Designing a two-helix binder for a relaxase domain

How do you hold on to a protein surface that is greasy in one place and charged in the next? That is the problem posed by this target, a relaxase/mobilization nuclease domain-containing protein from Gammaproteobacteria. One helix offers Leu167, Ala170 and Trp171, with Cys177 and Ile178 further along. Around them sit positive charges (Arg81, Lys152, Lys154, Arg166) and a few negative ones (Glu117, Asp120). A binder needs nonpolar side chains for the first group and well-placed charges for the second.

Everything said here about structure or binding is a computer prediction; nothing has been measured.

Target sequence: MIADAKLTGSIAKGISVARYMLDPDAKQQDSDVKTMQKAESSERVLHIETDLANPILITDSPKASAQSFIREIVDWNQRNRPGKKDSQSQWEHRVISFHSSDSQKLDAGTACKLARESLDMVAPGQRPALFVVHGDTAHLHVHMLYATVNEKGKIFNTKTIAFGSRLWRAWKLSITCIV

The binder is a small protein of 67 residues that meets the target with two helices joined by a loop.

Starting binder sequence: NRLREELEEIFPDVVEEGIEERKENAEEYDDDFDEEAEKAEAVADARSAFEKIYKRRLEVMAAKANQ

Each design below alters the current lead, which at first is the starting binder. A design's swaps are carried forward only if it is predicted to bind better than that lead.

Problem: Position 56 lies in the binder's helix 2. The first design makes the swap R56V, trading a long, positive side chain for a short, nonpolar one. Is this variant expected to keep, gain or lose binding to the target?

Solution: Likely to keep it, at about the same level, so the current lead stays. Arg56 forms a salt bridge with the target's Glu117, hydrogen-bonds to Ser174 and touches Ile178. Val56 touches only Lys113 and Glu117. The binder's Arg57 now pairs with Glu117 and hydrogen-bonds to the backbone of Ser174, which may make up for the loss.

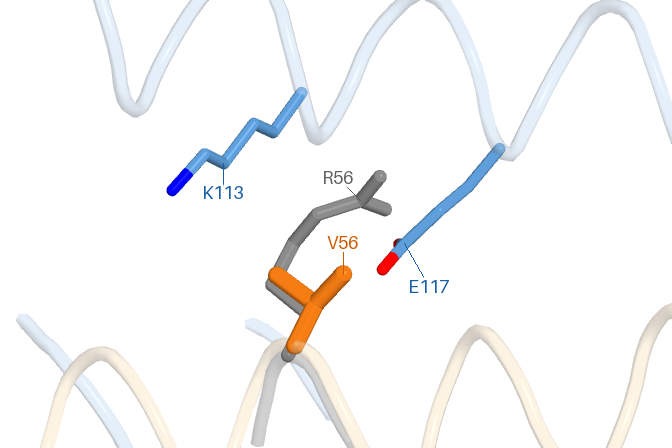
Close-up of R56V with the target's Lys113 and Glu117; the old side chain is gray, the new one orange and the target's residues blue. Here and below, any dashes link polar atoms that lie close in one sampled model; only those that persist from model to model count as bonds in the text.

Problem: The next design makes the swap V60G, further along helix 2. Glycine has no side chain beyond a hydrogen. Is V60G likely to hurt the interaction with the target?

Solution: No, it should actually help, and by a large margin. V60G is carried forward. The contacts do not explain why: Val60 rests against the target's Cys177 and Ile178, while Gly60 keeps only a marginal touch on Cys177.

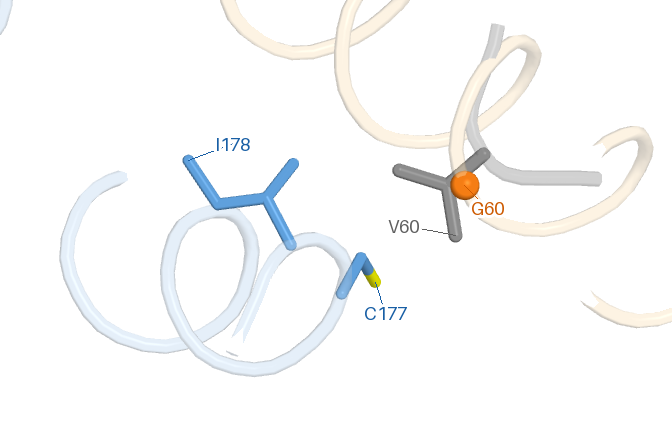
Close-up of V60G with the target's Cys177 and Ile178.

Problem: Position 38 is in helix 2, and the swap E38R reverses its charge from negative to positive. Is complex formation with the target favoured or disfavoured by E38R?

Solution: Strongly disfavoured, according to the prediction, so the current lead stands. Glu38 forms a salt bridge with the target's Lys154, and Arg38 finds no lasting partner. Two positive side chains would be expected to repel each other here. Contacts from the binder's Asn25, Glu28 and Tyr29 also thin out.

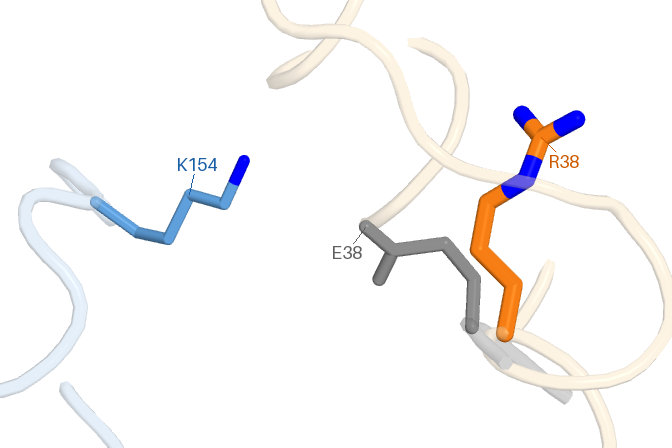
Close-up of E38R with the target's Lys154.

Problem: Position 17 sits midway along helix 1. The swap E17R is another reversal from negative to positive. I'm worried it might wreck binding. Should I be?

Solution: Yes, binding is predicted to worsen greatly, and the swap is dropped. Glu17 lies against the target's Arg166, whereas Arg17 only grazes Phe163. The binder's Asp13 and Val14 lose their contact with Arg166 as well. Repulsion between like charges is a plausible cause.

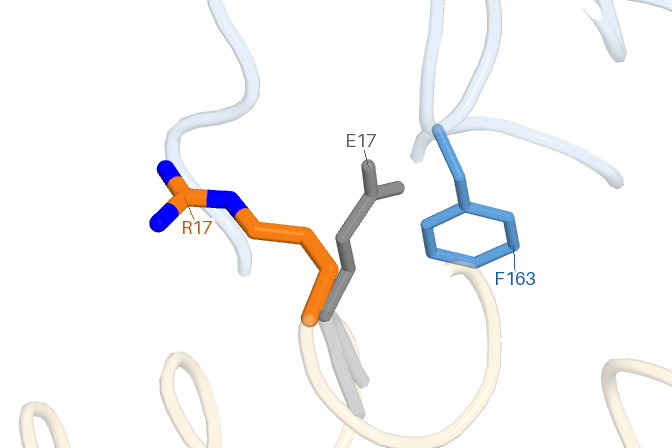
Close-up of E17R with the target's Phe163.

Problem: This design pairs E17K in helix 1 with I53V in helix 2. The first swap puts a positive lysine in place of an acid; the second trims a nonpolar side chain slightly. Should we expect binding to be kept, gained or lost?

Solution: Likely to be lost, and heavily, so neither swap is kept. Lys17 has no lasting contact with the target, where Glu17 met Arg166. Val53 still touches Trp171 but gives up Ala170 and Ser174. The pair cannot be pulled apart, though lysine's charge, like arginine's, seems a poor match for Arg166.

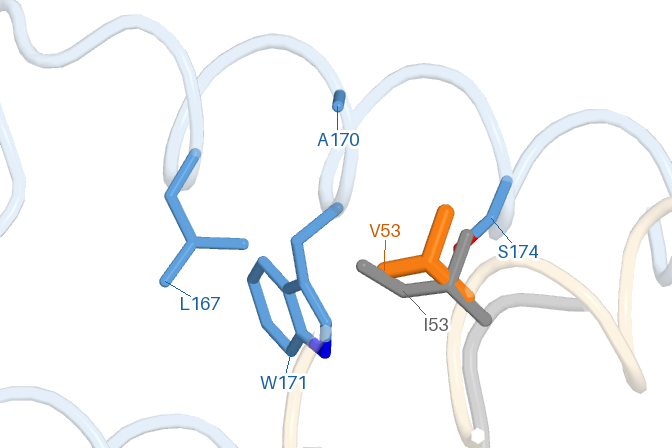
Close-up of I53V with the target's Leu167, Ala170, Trp171 and Ser174.

Problem: Two swaps in helix 1 come next. E6D shortens an acid near the start of the helix, and N25E replaces a neutral amide with an acid near its end. Are they likely to hurt the interaction?

Solution: Yes, they likely hurt it badly, and the current lead is unchanged. Glu6 merely brushes the target's Leu173. Asn25 does more, with its side chain hydrogen-bonding to the backbone of Ile155 and Asn157 and lying against Phe156. The variant gives no trustworthy arrangement, so its new contacts cannot be read. Asn25's fuller role makes N25E the likelier culprit, but the design does not isolate it.

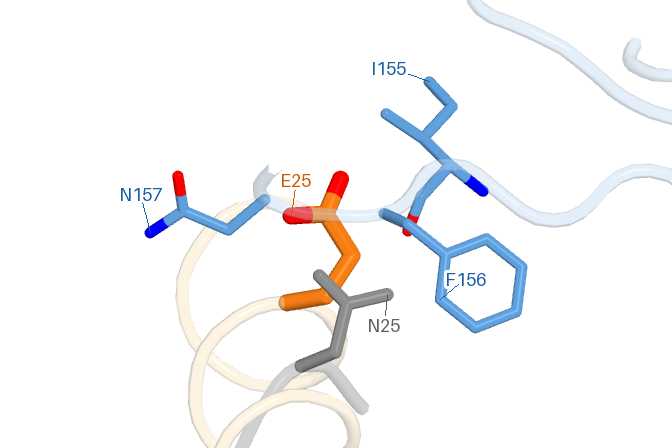
Close-up of N25E with the target's Ile155, Phe156 and Asn157.

Problem: E9A removes a charge from helix 1, and F50L replaces an aromatic ring in helix 2 with a smaller nonpolar side chain. Is complex formation favoured or disfavoured by the pair?

Solution: Favoured, by a clear margin in the prediction. Both swaps are carried forward alongside V60G. Position 9 has no lasting target contact before or after. Phe50 rests on the target's Leu167, and Leu50 touches it only lightly. The binder's Glu17 gains contact with Ser165, but that hardly accounts for the improvement, and neither swap can claim the credit.

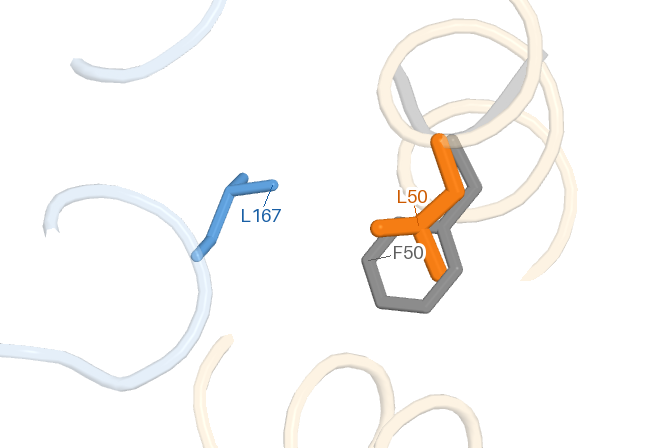
Close-up of F50L with the target's Leu167.

Problem: I10T puts a polar side chain in place of a greasy one in helix 1, while R56M takes the charge off position 56 in helix 2. Might this pair wreck binding?

Solution: Yes, binding is predicted to worsen greatly, so both swaps are dropped. Ile10 lightly touches the target's Arg166 and Ala170; Thr10 touches neither. Met56 keeps contact with Leu114, Glu117 and Ile178 but loses Arg56's salt bridge to Glu117 and hydrogen bond to Ser174. Lost charge at 56 is not a safe explanation by itself, since R56V held level in the starting binder.

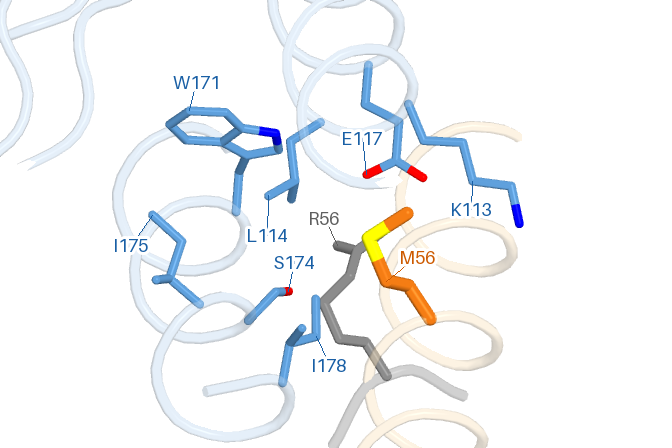
Close-up of R56M with the target's Lys113, Leu114, Glu117, Trp171, Ser174, Ile175 and Ile178.

Problem: Y29R, at the end of helix 1, exchanges an aromatic ring for a positive chain. R56K, in helix 2, keeps the charge but changes its shape. Is the double variant expected to keep, gain or lose binding?

Solution: Likely to lose it, by a large margin, and the current lead stays. Tyr29 touches the target's Gln88, Ile155, Phe156 and Asn157, and its backbone hydrogen-bonds to Arg81. Arg56 has its links to Glu117 and Ser174. No reliable pose emerges for the variant. A positive side chain at 29 probably sits poorly near Arg81, though R56K may share the blame.

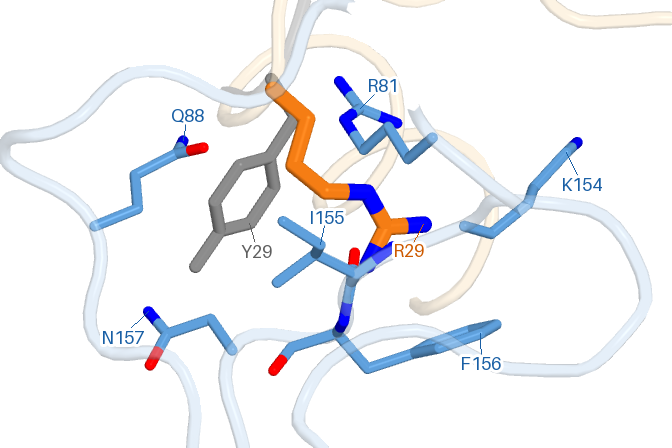
Close-up of Y29R with the target's Arg81, Gln88, Lys154, Ile155, Phe156 and Asn157.

Problem: Both swaps here are in helix 2. R57Q removes a positive charge, and G60I puts a bulky nonpolar side chain where the lead has glycine. Is the interaction likely to suffer?

Solution: Yes, it likely suffers severely, and neither swap is kept. Arg57 touches the target's Ser174 and Cys177, while Gln57 keeps only Ser174. Ile60 gains contact with Cys177 and Ile178, yet the prediction still falls. That agrees with the earlier preference for glycine over valine at 60, but R57Q may contribute too.

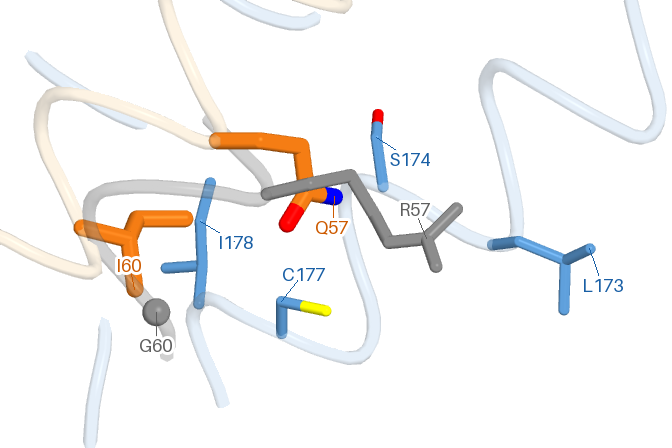
Close-up of R57Q and G60I with the target's Leu173, Ser174, Cys177 and Ile178.

Problem: E17P places a proline in the middle of helix 1, and E21D shortens an acid one turn later. Does this pair favour or disfavour the complex?

Solution: Disfavoured, strongly, in the prediction; the current lead stands. Glu17 lies against the target's Ser165 and Arg166 and hydrogen-bonds to the backbone of Arg166. Glu21 has no lasting contact to lose. The variant's pose is too uncertain to interpret. Proline tends to break helices, so E17P is the likelier source of trouble.

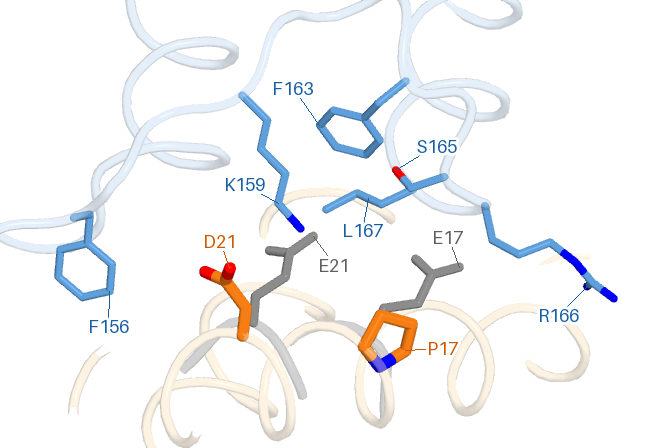
Close-up of E17P and E21D with the target's Phe156, Lys159, Phe163, Ser165, Arg166 and Leu167.

Problem: E41D, in helix 2, keeps the negative charge but shortens the side chain that carries it. Is there reason to worry about binding?

Solution: No, it seems to leave predicted binding about where it was, so the swap is not adopted. Glu41 forms a salt bridge with the target's Lys152 and also rests against it. Asp41 retains the salt bridge with less contact around it. The preserved charge probably explains the small effect.

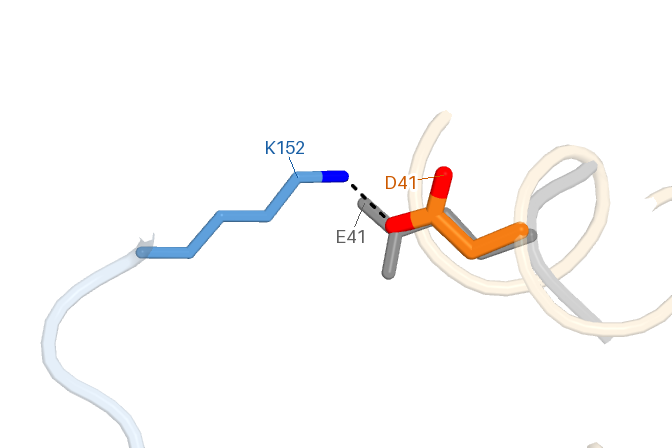
Close-up of E41D with the target's Lys152.

Problem: E21A, in helix 1, replaces a charged side chain with a small, neutral one. Is binding expected to be kept, gained or lost?

Solution: Likely to be kept, at much the same level, and the current lead remains. Glu21 has no lasting contact with the target, and Ala21 only skims Thr160 and Ile161. With so little at stake at this position, a small effect makes sense.

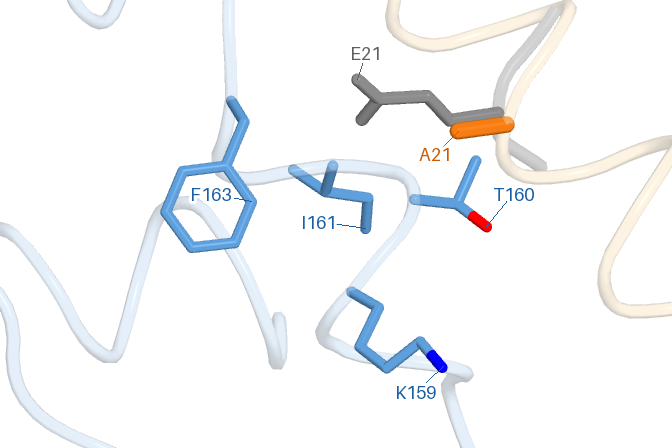
Close-up of E21A with the target's Lys159, Thr160, Ile161 and Phe163.

Problem: D13T takes a negative charge out of helix 1, and R56K swaps one positive side chain for another in helix 2. Is the pair likely to hurt the interaction?

Solution: Yes, it likely does great harm, so both are dropped. Asp13 forms a salt bridge with the target's Arg166; Thr13 still touches that residue but cannot pair with its charge. Lys56 keeps the salt bridge to Glu117 yet loses the hydrogen bond to Ser174. Tyr29 also loses Phe156 and Asn157. The missing charge at 13 may matter, but the swaps were not separated.

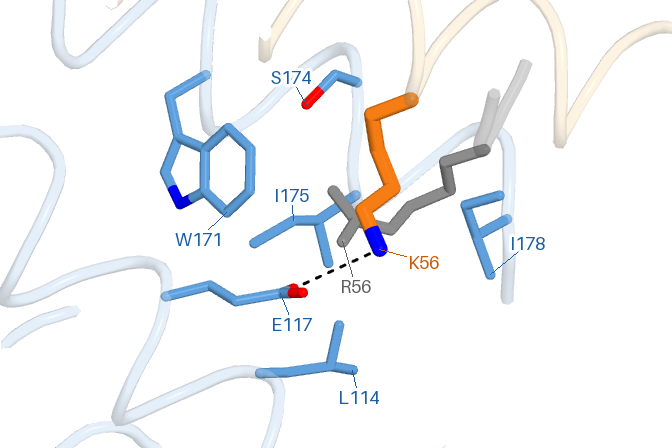
Close-up of R56K with the target's Leu114, Glu117, Trp171, Ser174, Ile175 and Ile178.

Problem: V14A trims a nonpolar side chain in helix 1, and E24P introduces a proline further along the same helix. Is the complex favoured or disfavoured?

Solution: Disfavoured, again by a large predicted margin, and the current lead is unchanged. Val14 touches the target's Arg166 and Leu167, whereas Glu24 has no lasting contact. The variant's pose cannot be trusted. Proline's poor fit within a helix is a likely factor, leaving the cost of V14A unknown.

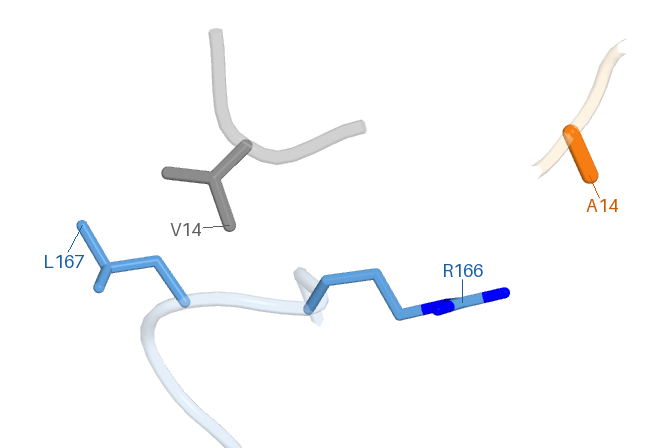
Close-up of V14A with the target's Arg166 and Leu167.

Problem: Two more helix 1 swaps: E17Y trades an acid for a large aromatic side chain, and E28T trades another for a small polar one. Should I be worried?

Solution: Yes, binding is predicted to worsen, plainly though not drastically, and neither swap is kept. The binder shifts on the target. Tyr17 leaves Ser165 and Arg166 for Val122, Lys159 and Leu167, and hydrogen-bonds to the backbone of Lys159. Thr28 loses Glu28's hydrogen bond to Asn157, and Asn25 lets go of Phe156. Tyrosine's new contacts apparently do not repay these losses.

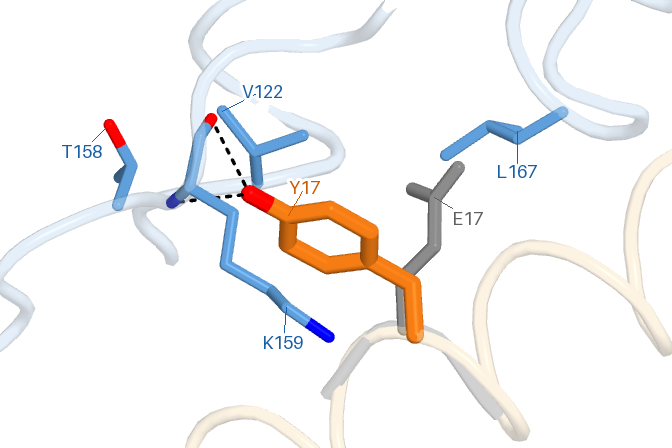
Close-up of E17Y with the target's Val122, Thr158, Lys159 and Leu167.

Problem: D31E and D32Y both fall in the loop. The first lengthens an acid, and the second replaces one with an aromatic ring. Would this variant keep, gain or lose binding?

Solution: Likely to lose some, a plain drop that leaves the current lead in place. The contacts do not explain it. Glu31 keeps Asp31's salt bridge to the target's Arg81, and adds contact with Lys154 and a hydrogen bond to the backbone of Ile155. Position 32 has no lasting target contact in either form.

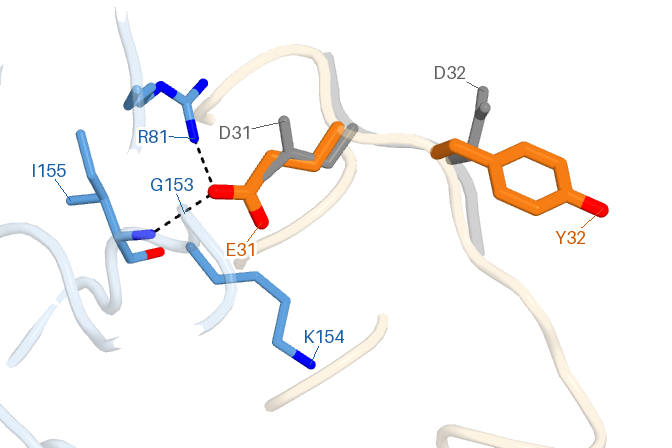
Close-up of D31E and D32Y with the target's Arg81, Gly153, Lys154 and Ile155.

The best design overall is therefore the lead carrying V60G, E9A and F50L, predicted to bind far better than the starting binder.

Best binder sequence: NRLREELEAIFPDVVEEGIEERKENAEEYDDDFDEEAEKAEAVADARSALEKIYKRRLEGMAAKANQ

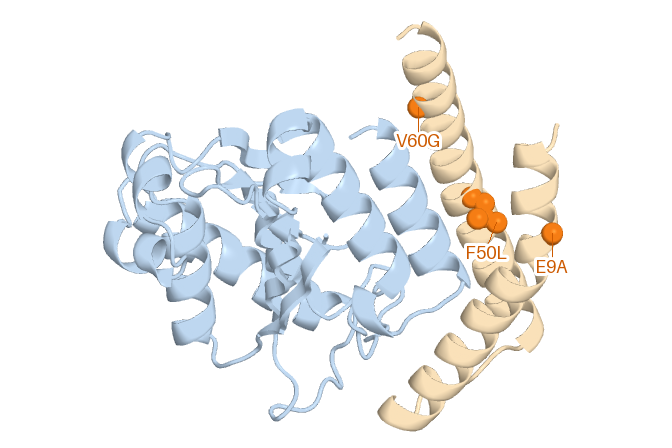
The whole complex, with the target in pale blue, the binder in pale orange and the side chains that differ from the start as orange spheres.

What does this target want from a binder? Above all, the predictions favor negative charge facing its positive patches. Glu38 opposite Lys154 has the clearest support, because its reversal was tested alone. Glu17 beside Arg166 is close behind: arginine fails there alone, and lysine, proline and tyrosine all fail in pairs. Asp13 probably helps hold the same arginine. At 41, either acid serves opposite Lys152.

Near the end of helix 1, the predictions favor keeping Asn25, a neutral polar side chain that reaches the target's backbone, and Tyr29, an aromatic one beside Phe156. Both were tested only in pairs, so their individual weight is unsettled. In helix 2, Ile53 supplies nonpolar contact with Ala170 and Trp171, and even a slight trim came with a loss, though alongside E17K. Arg56 reaches both Glu117 and Ser174, but its importance is unclear, since valine held level in the starting binder.

More contact is not always better. Glycine is strongly preferred to valine at 60, and leucine at 50 arrived with an improvement shared with E9A. Position 21 tolerates alanine. The things to avoid are positive charge facing Arg166 or Lys154, proline inside helix 1, and bulk at position 60.